# Designing a minibinder for prefoldin subunit 5

The target is prefoldin subunit 5 from Trebouxiophyceae.

Target sequence: MTSKEPQTVDLKTVEPQQLMGLRDQLEGEMQNLSASATALQSAAGQFGSSGRAIERLAHQESGQPMLMPLTSSLYVPATLDSASNVLIDIGASYYVERSPADGTDYCKRKVNMLKDQLDQIGQVMREKQRIMQQVTAVLQQKLAAQQRAQQS

Starting binder sequence: SLLAALFSAGGDPEEAKKAIREEIEEKERELDEMMSSGNADISEISSVISQLTQLKLPLIIHFN

The predicted pose of the binder on its target:
């Protein structure tokens, strides 16, 4: 059994070109993670808005006046006939009728799940940022050393 | 697709998650050692970083 590897490669001895490649990879992975986080943030916002809308609907009385859209730009007066149940999209084009309280709870659970996923993605991004800072610092040292050698 | 293959092979989803987390922990230890001691070339470091992303992101999105 050996206590260490027979050969080592110090990051400070690595060619600047290889470090630039690693930095570019980390930047690309950071961009992909950021895009995933943005999509999850948008989904969390949508569920949050849906939950608030269900809550407002549950507090309205039957027969209250409202505007019903006929087109994107045209509305007509109408009355709310019933606000006792909502439909929840559960995937595969299936909807389940639930009470407003169940619909609100579903939206809150989805928001909490998405926030947890965002926190975990944030942790992965911070881990990669730390590595990128190390690589960038070594790269700057190597480029400065090259510049000094060229001037002498 | 490696994660999908594990589930399709009849693995318990919780056992598959545990195996993936253990692999992540192993790869994180390998990366920390390589970054601290400089005992690896850049292409090996790059490979481990890519593998960690491929393990972590699907675990976060698909198994919560």
């Amino acid at each position: 059994m050996t206590s260490k590897e027979p050969q080592t490669v110090d990051l400070k001895t690595v060619e600047p070109q290889q470090l630039m490649g690693l930095r570019d990879q980390l930047e690309g992975e950071m961009q992909n993670l950021s895009a995933s986080a943005t999509a999850l943030q948008s989904a969390a916002g949508q569920f949050g808005s849906s939950g608030r809308a269900i809550e407002r609907l549950a507090h309205q009385e039957s027969g209250q006046p409202m505007l019903m859209p006929l087109t994107s730009s045209l509305y007509v007066p109408a009355t709310l006939d019933s606000a006792s149940n909502v439909l929840i999209d559960i995937g595969a084009s299936y909807y389940v009728e639930r009470s407003p309280a169940d619909g609100t709870d579903y939206c809150k659970r989805k928001v909490n799940m998405l926030k947890d996923q965002l926190d975990q993605i944030g942790q992965v991004m911070r881990e990669k940022q730390r590595i990128m800072q190390q690589v960038t610092a070594v790269l700057q040292q190597k480029l400065a050393a090259q510049q000094r050698a060229q001037q002498s | 697709s490696l994660l999908a293959a594990l589930f399709s092979a009849g693995g318990d989803p919780e056992e598959a998650k545990k195996a993936i987390r253990e692999e992540i922990e192993e790869k994180e230890r390998e990366l920390d050692e390589m970054m601290s001691s400089g005992n690896a070339d850049i292409s090996e470091i790059s490979s481990v970083i890519s593998q960690l992303t491929q393990l972590k992101l699907p675990l976060i999105i698909h198994f919560n």

Every structure here is a computed model of the two proteins together, and every outcome is a prediction drawn from such models, not a measurement.

## 1. Ala40→Gly

What does Ala40→Gly do in a loop of the binder? The predicted effect is about neutral, so the starting design stays. That design has no reliable placement on the target, leaving no old contacts to compare, and Gly40 only grazes the target's Val9.

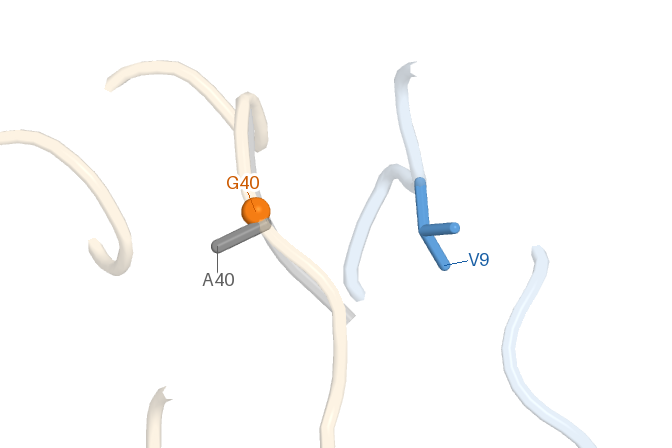
Ala40→Gly beside Val9, with the old side chain in gray, the new one in orange and target residues in blue. In every panel, a dashed line is a polar contact in that particular model; only those that persist from model to model count as bonds in the text.

## 2. Lys56→Arg

What if Lys56→Arg exchanges one positive side chain for another in the binder's third helix? This is predicted to destabilize the complex and is dropped. Neither version docks convincingly, so contacts cannot explain the difference.

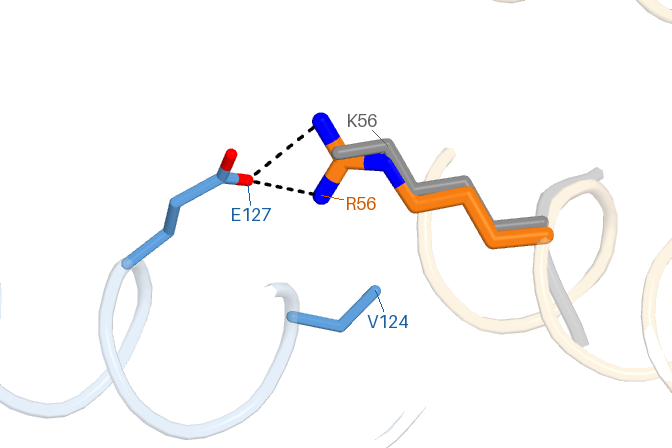
Lys56→Arg with the target's Val124 and Glu127.

## 3. Gly38→Tyr, Ile42→Leu and Thr53→Gln

How does the binder fare with Gly38→Tyr in the loop, plus Ile42→Leu and Thr53→Gln in the third helix? The predicted effect is negative, and the starting design remains. Placement is again uncertain, and no single mutation can be blamed.

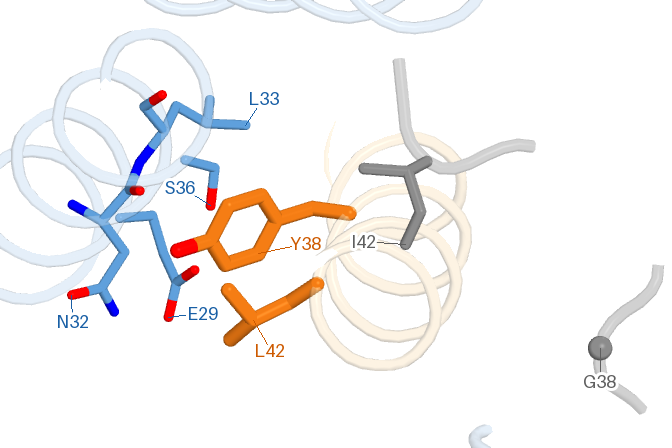
Gly38→Tyr and Ile42→Leu, with the old binder laid onto the new pose, and the target's Glu29, Asn32, Leu33 and Ser36.

## 4. Lys56→Gln

What happens when Lys56→Gln removes a charge from the binder? It is predicted to stabilize the complex, and this mutant becomes the best design so far. The binder now has a defined placement, with Gln56 resting against the target's Val124. Since neither lysine nor arginine achieves this, a shorter, uncharged side chain probably suits the site better.

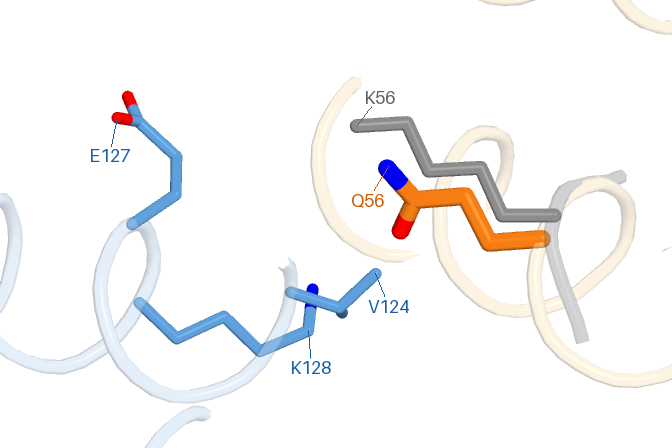
Lys56→Gln with the target's Val124, Glu127 and Lys128.

## 5. Asn39→Tyr

Does an aromatic ring in the loop, through Asn39→Tyr, make a difference? Predicted stability hardly moves, and the mutation is not kept. Asn39 brushes the target's Thr8, whereas Tyr39 lies against its Asp10. A charged carboxylate may offer a ring little reward for the closer contact.

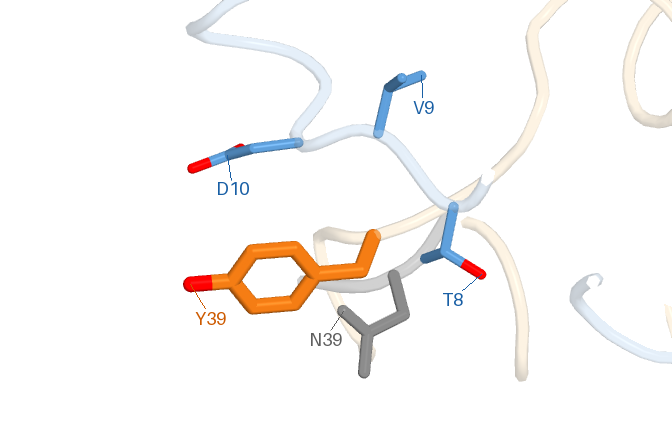
Asn39→Tyr with the target's Thr8, Val9 and Asp10.

## 6. Leu31→Ile, Asp41→Phe and Asn64→Ile

What follows from Leu31→Ile in the second helix, Asp41→Phe in the loop and Asn64→Ile at the binder's end? Together they are predicted to destabilize the complex greatly, and are discarded. Beforehand, Leu31 packs against the target's Ile131, Asn64 skims its Met113, and Asp41 has no lasting partner. The mutant has no dependable pose, so extra hydrophobic surface seems to be no benefit in itself.

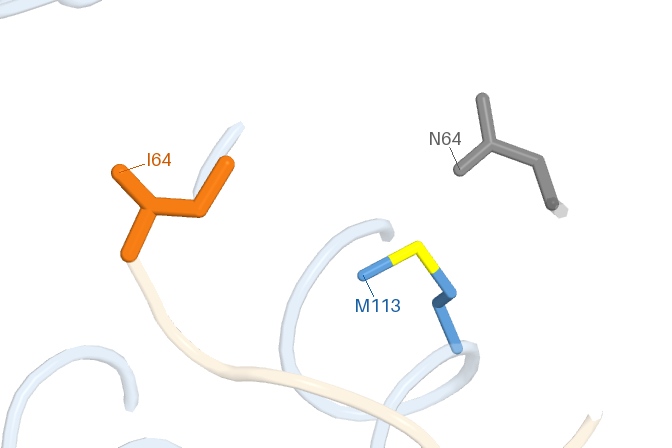
Asn64→Ile near the target's Met113, with the mutant laid onto the earlier design's pose.

## 7. Leu31→Gly and Ser46→Asn

And if the binder takes Leu31→Gly with Ser46→Asn? The predicted effect is strongly negative, so neither is kept. Leu31 meets the target's Ile131, and Ser46 hydrogen-bonds to its Gln25 through both backbone and side chain, but the mutant cannot be placed reliably. Glycine removes packing surface and tends to loosen helices, while asparagine needs more room than serine. Either could be responsible.

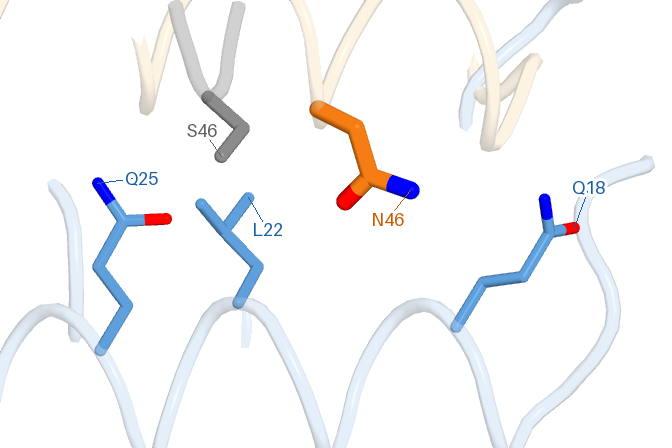
Ser46→Asn, overlaid on the earlier pose, with the target's Gln18, Leu22 and Gln25.

## 8. Asn39→Leu, Ile45→Tyr and Ser50→Gly

Where do Asn39→Leu, Ile45→Tyr and Ser50→Gly lead? They are predicted to destabilize the complex and are set aside. The old residues touch the target only lightly: Asn39 at Thr8, Ile45 at Leu11 and Leu22, and Ser50 at Gln25 and Glu29. Docking nevertheless becomes uncertain, perhaps because tyrosine crowds the interface or glycine weakens the third helix.

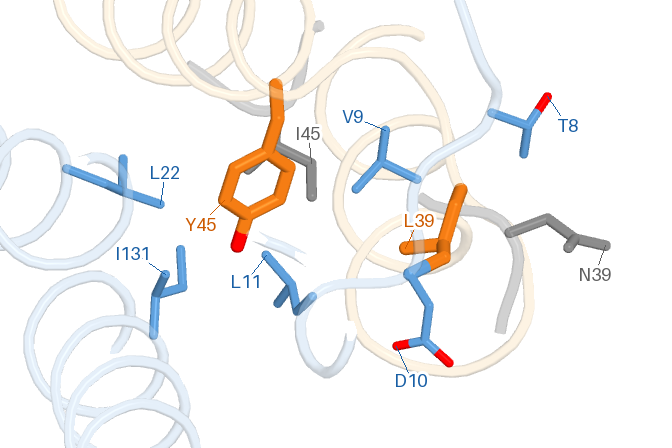
Ile45→Tyr and Asn39→Leu with target residues including Thr8, Asp10, Leu11 and Leu22.

## 9. Asp32→Lys and Ser46→Ala

What if Asp32→Lys reverses a binder charge while Ser46→Ala removes a hydroxyl? The predicted effect is roughly neutral, and the best design so far is unchanged. Position 32 has no steady contact in either form. Ala46 loses the side-chain hydrogen bond to the target's Gln25 but retains the backbone bond, suggesting that smallness matters more here than the hydroxyl.

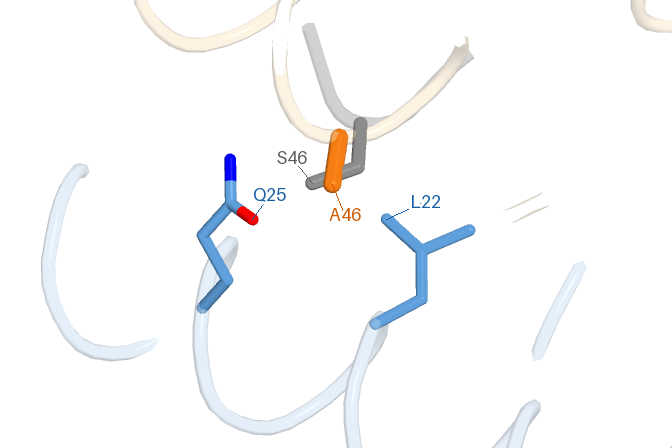
Ser46→Ala with the target's Leu22 and Gln25.

## 10. Asn39→Ile, Ile42→Leu and Thr53→Arg

How does the binder respond to Asn39→Ile, Ile42→Leu and Thr53→Arg? The set is predicted to destabilize the complex severely and is dropped. Asn39 has little contact to lose, but Ile42 nestles against the target's Val14, Gln18 and Leu22, and Thr53 hydrogen-bonds to its Glu29 and Lys128. The mutant finds no clear position. Leucine's different branching may fit poorly, or arginine may be too long and too positive beside the target's Lys128.

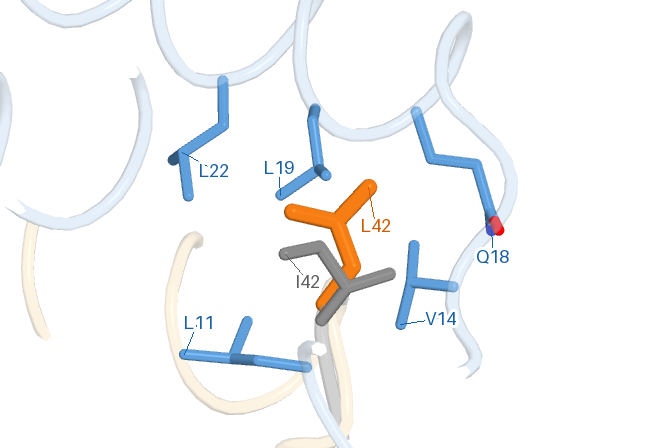
Ile42→Leu, overlaid on the earlier pose, with target residues including Val14, Gln18 and Leu22.

## 11. Asn39→Ile, Asp41→Phe and Ser46→Tyr

What comes of the larger side chains in Asn39→Ile, Asp41→Phe and Ser46→Tyr? A large negative effect is predicted, and none is retained. The pose in which the binder's Ser46 bonds to the target's Gln25 gives way to an uncertain one. Crowding by Tyr46 is plausible, although the hydrophobic loop mutations may contribute.

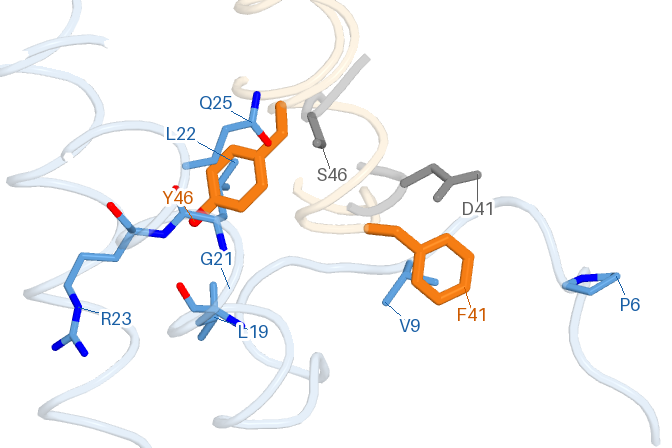
Ser46→Tyr and Asp41→Phe, overlaid on the earlier pose, with target residues including Pro6, Val9, Leu22 and Gln25.

## 12. Thr53→Glu

What does Thr53→Glu do by itself? It is predicted to destabilize the complex, so threonine stays. Thr53 packs against and hydrogen-bonds to the target's oppositely charged Glu29 and Lys128, whereas Glu53 leaves the placement unresolved. A hydroxyl can both donate and accept hydrogen bonds. Glutamate might attract the lysine, but probably repels the target's glutamate.

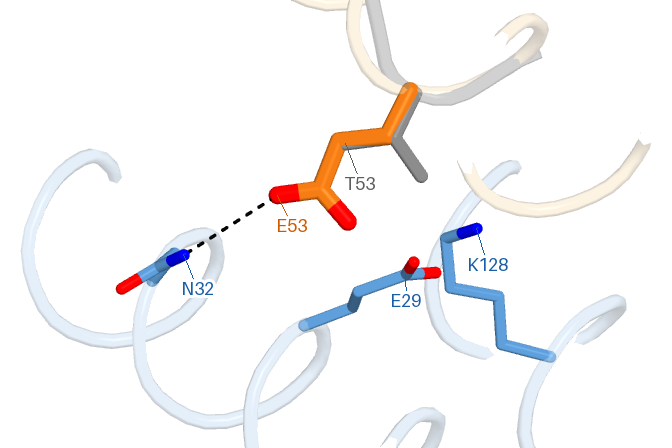
Thr53→Glu with the target's Glu29, Asn32 and Lys128.

## 13. Ile45→Leu and Ser50→Arg

How about Ile45→Leu with Ser50→Arg in the binder's third helix? The predicted effect is positive, making this the best design so far. Where Ile45 only brushes the target's Leu11 and Leu22, Leu45 packs against Leu22. Arg50, like the serine it replaces, grazes the target's Gln25 and Glu29. Closer hydrophobic packing is a likely explanation, though the mutations are not tested separately.

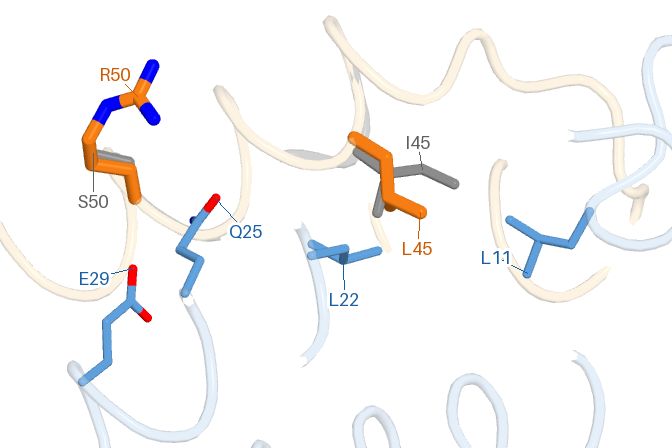
Ile45→Leu and Ser50→Arg with the target's Leu11, Leu22, Gln25 and Glu29.

## 14. Gly38→His, Ala40→Tyr and Gln56→Leu

What should we expect from Gly38→His, Ala40→Tyr and Gln56→Leu? They are predicted to destabilize the complex sharply and are discarded. Before the change, Gly38 forms a backbone-to-backbone hydrogen bond with the target's Asp10, Ala40 skims its Val9, and Gln56 rests on its Val124. Afterward, no pose is trustworthy. The loop may need glycine's flexibility or lack room for rings, or position 56 may need polarity.

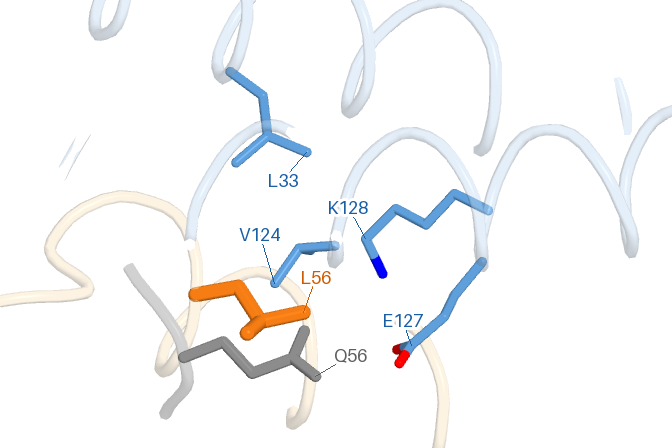
Gln56→Leu, overlaid on the earlier pose, with the target's Leu33, Val124, Glu127 and Lys128.

## 15. Glu30→Ile and Ala40→Val

Which way do Glu30→Ile and Ala40→Val move the design? They are predicted to stabilize the complex, and both are carried forward. Position 30 has no steady target contact before or after. Val40 trades alanine's faint touch on the target's Val9 for packing against its Leu11, a hydrophobic pairing that may explain the gain, though it is not isolated. Elsewhere, the binder's Arg50 gains a hydrogen bond to the target's Gln25, while Asn39 loses contact with the target's Thr8.

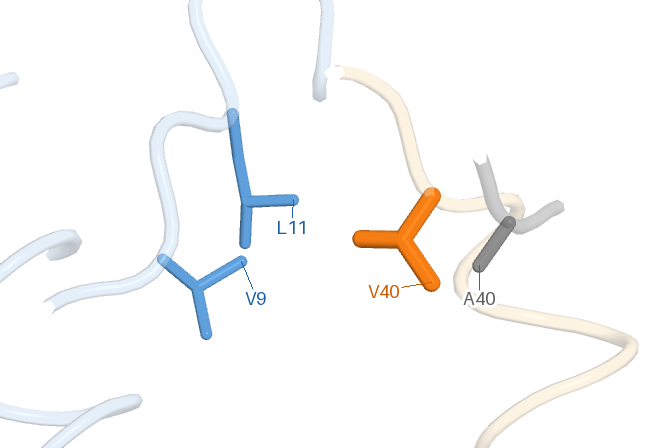
Ala40→Val with the target's Val9 and Leu11.

## 16. Ser46→Asn and Asn64→Leu

What happens when Ser46→Asn is paired with Asn64→Leu? The predicted effect is strongly negative, and both are dropped. Ser46 bonds to the target's Gln25 and Asn64 lightly meets its Met113, Gln117 and Gln120, whereas the mutant docks unreliably. Each mutant that enlarges position 46 fares badly, which suggests limited room, although other mutations always accompany it.

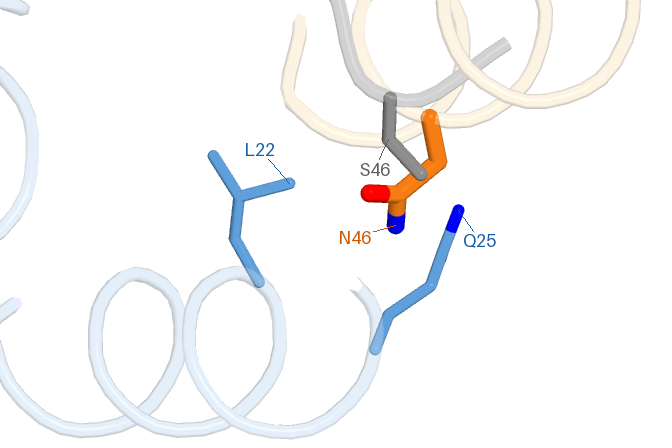
Ser46→Asn with the target's Leu22 and Gln25.

## 17. Ile42→Met and Ile49→Glu

And what of Ile42→Met with Ile49→Glu? The pair is predicted to destabilize the complex greatly, so both isoleucines stay. Ile42 sits against the target's Val14 and Gln18, and Ile49 against its Leu26, while the mutant has no settled placement. Burying a charge against leucine is probably costly, and flexible methionine may also fit less snugly.

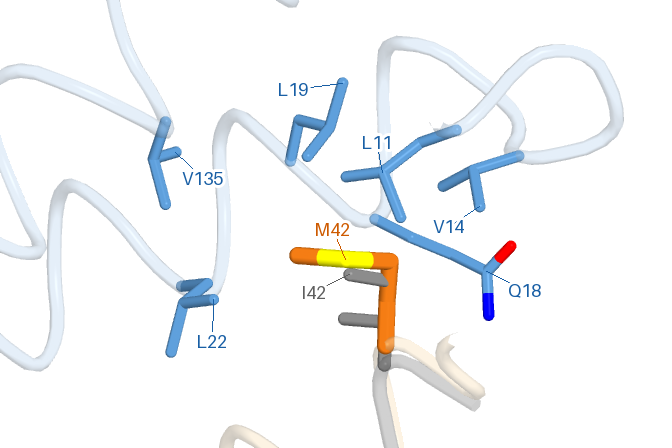
Ile42→Met, overlaid on the earlier pose, with target residues including Val14, Gln18 and Leu22.

## 18. Glu28→Gln, Leu31→Val and Asn39→Lys

How do Glu28→Gln, Leu31→Val and Asn39→Lys play out? The predicted effect is positive, and this mutant becomes the best design so far. Glu28 lies near the target's Glu127, so neutral Gln28, which just touches it, plausibly relieves repulsion. Val31 makes less contact than leucine with the target's Ile131, and Lys39 brushes its Val9 as well as Asp10.

Elsewhere, the backbones of the binder's Met35 and Gly38 gain hydrogen bonds to the target's Gln134 and Leu11, respectively, and Asp41 now packs against the target's Gln7. The credit cannot be assigned to any one mutation.

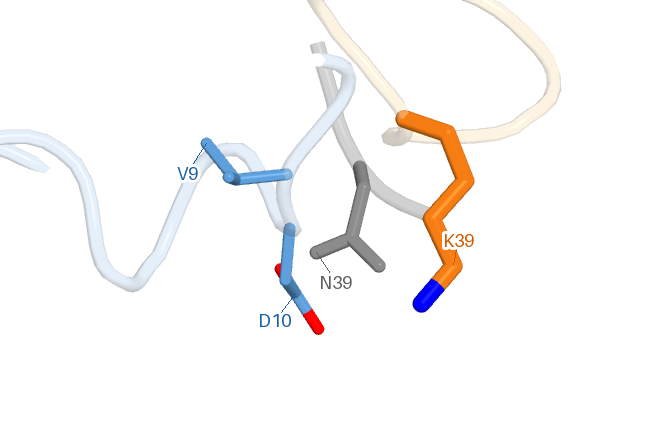
Asn39→Lys with the target's Val9 and Asp10.

## 19. Asp32→Ala and Ser43→Glu

What if Asp32→Ala removes a negative charge from the binder and Ser43→Glu adds one? Predicted stability is about the same, and neither is kept. Asp32, Ala32 and Ser43 all lack steady target contacts, while Glu43 forms a salt bridge with the target's Lys4. So near the end of the target's chain, that bridge may be too exposed and mobile to add much.

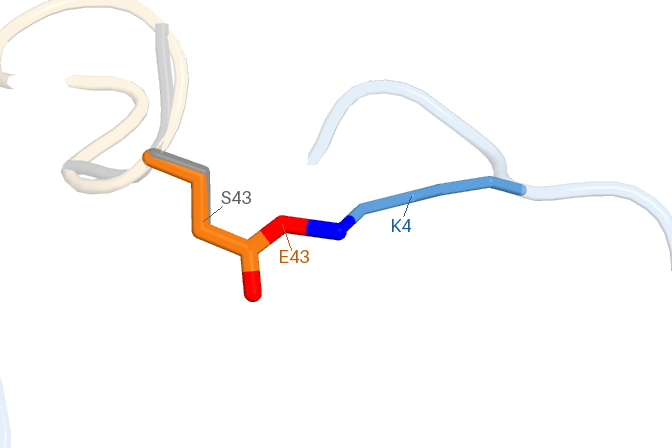
Ser43→Glu with the target's Lys4.

## What the predictions favor

The best design overall is mutant 18, whose complex is predicted to be far more stable than the starting one, with a confidently modelled interface. It carries Glu28→Gln, Glu30→Ile, Leu31→Val, Asn39→Lys, Ala40→Val, Ile45→Leu, Ser50→Arg and Lys56→Gln.

Final binder sequence: SLLAALFSAGGDPEEAKKAIREEIEEKQRIVDEMMSSGKVDISELSSVIRQLTQLQLPLIIHFN

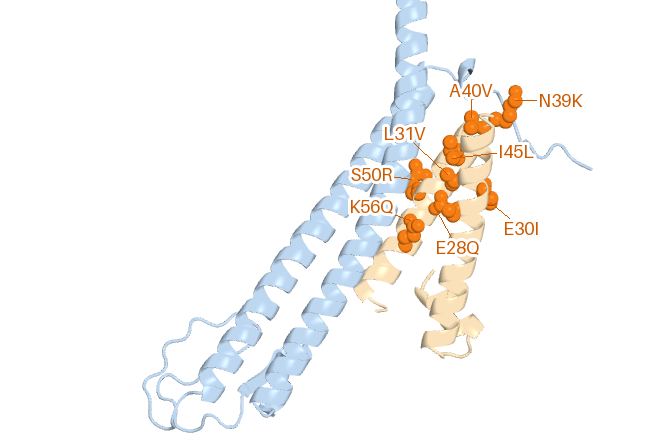
The whole final complex, with the target in pale blue, the binder in pale orange and side chains that differ from the start as orange spheres.

The predictions favor a binder whose third helix carries most of the interface on aliphatic side chains. Ile42 meets the target's Val14 and Gln18, Leu45 its Leu22, Ile49 its Leu26 and Ile131, Leu57 its Leu33 and Ile121, and Ile60 its Gln117, Gln120 and Ile121. Positions 57 and 60 are never varied, so their preferences are untested.

Along the same helix, the models favor a small residue at 46 and accommodate arginine at 50, both facing the target's Gln25. They prefer threonine at 53, between the target's Glu29 and Lys128, and neutral glutamine at 56, against its Val124. In the binder's loop, Gly38 and a modestly sized Val40 pair backbones with the target's Leu11 and Val9, while Asp41 bonds to the backbone of its Gln7. From the second helix, Met35 covers the target's Ile131 and Gln134.

The clearest things to avoid in the binder are a positive charge at 56 and glutamate at 53. Combined mutations also argue, less directly, against bulk at 46, rings at 38, 40 or 41, replacing Ile42, a charge at 49, and an acidic residue facing the target's Glu127.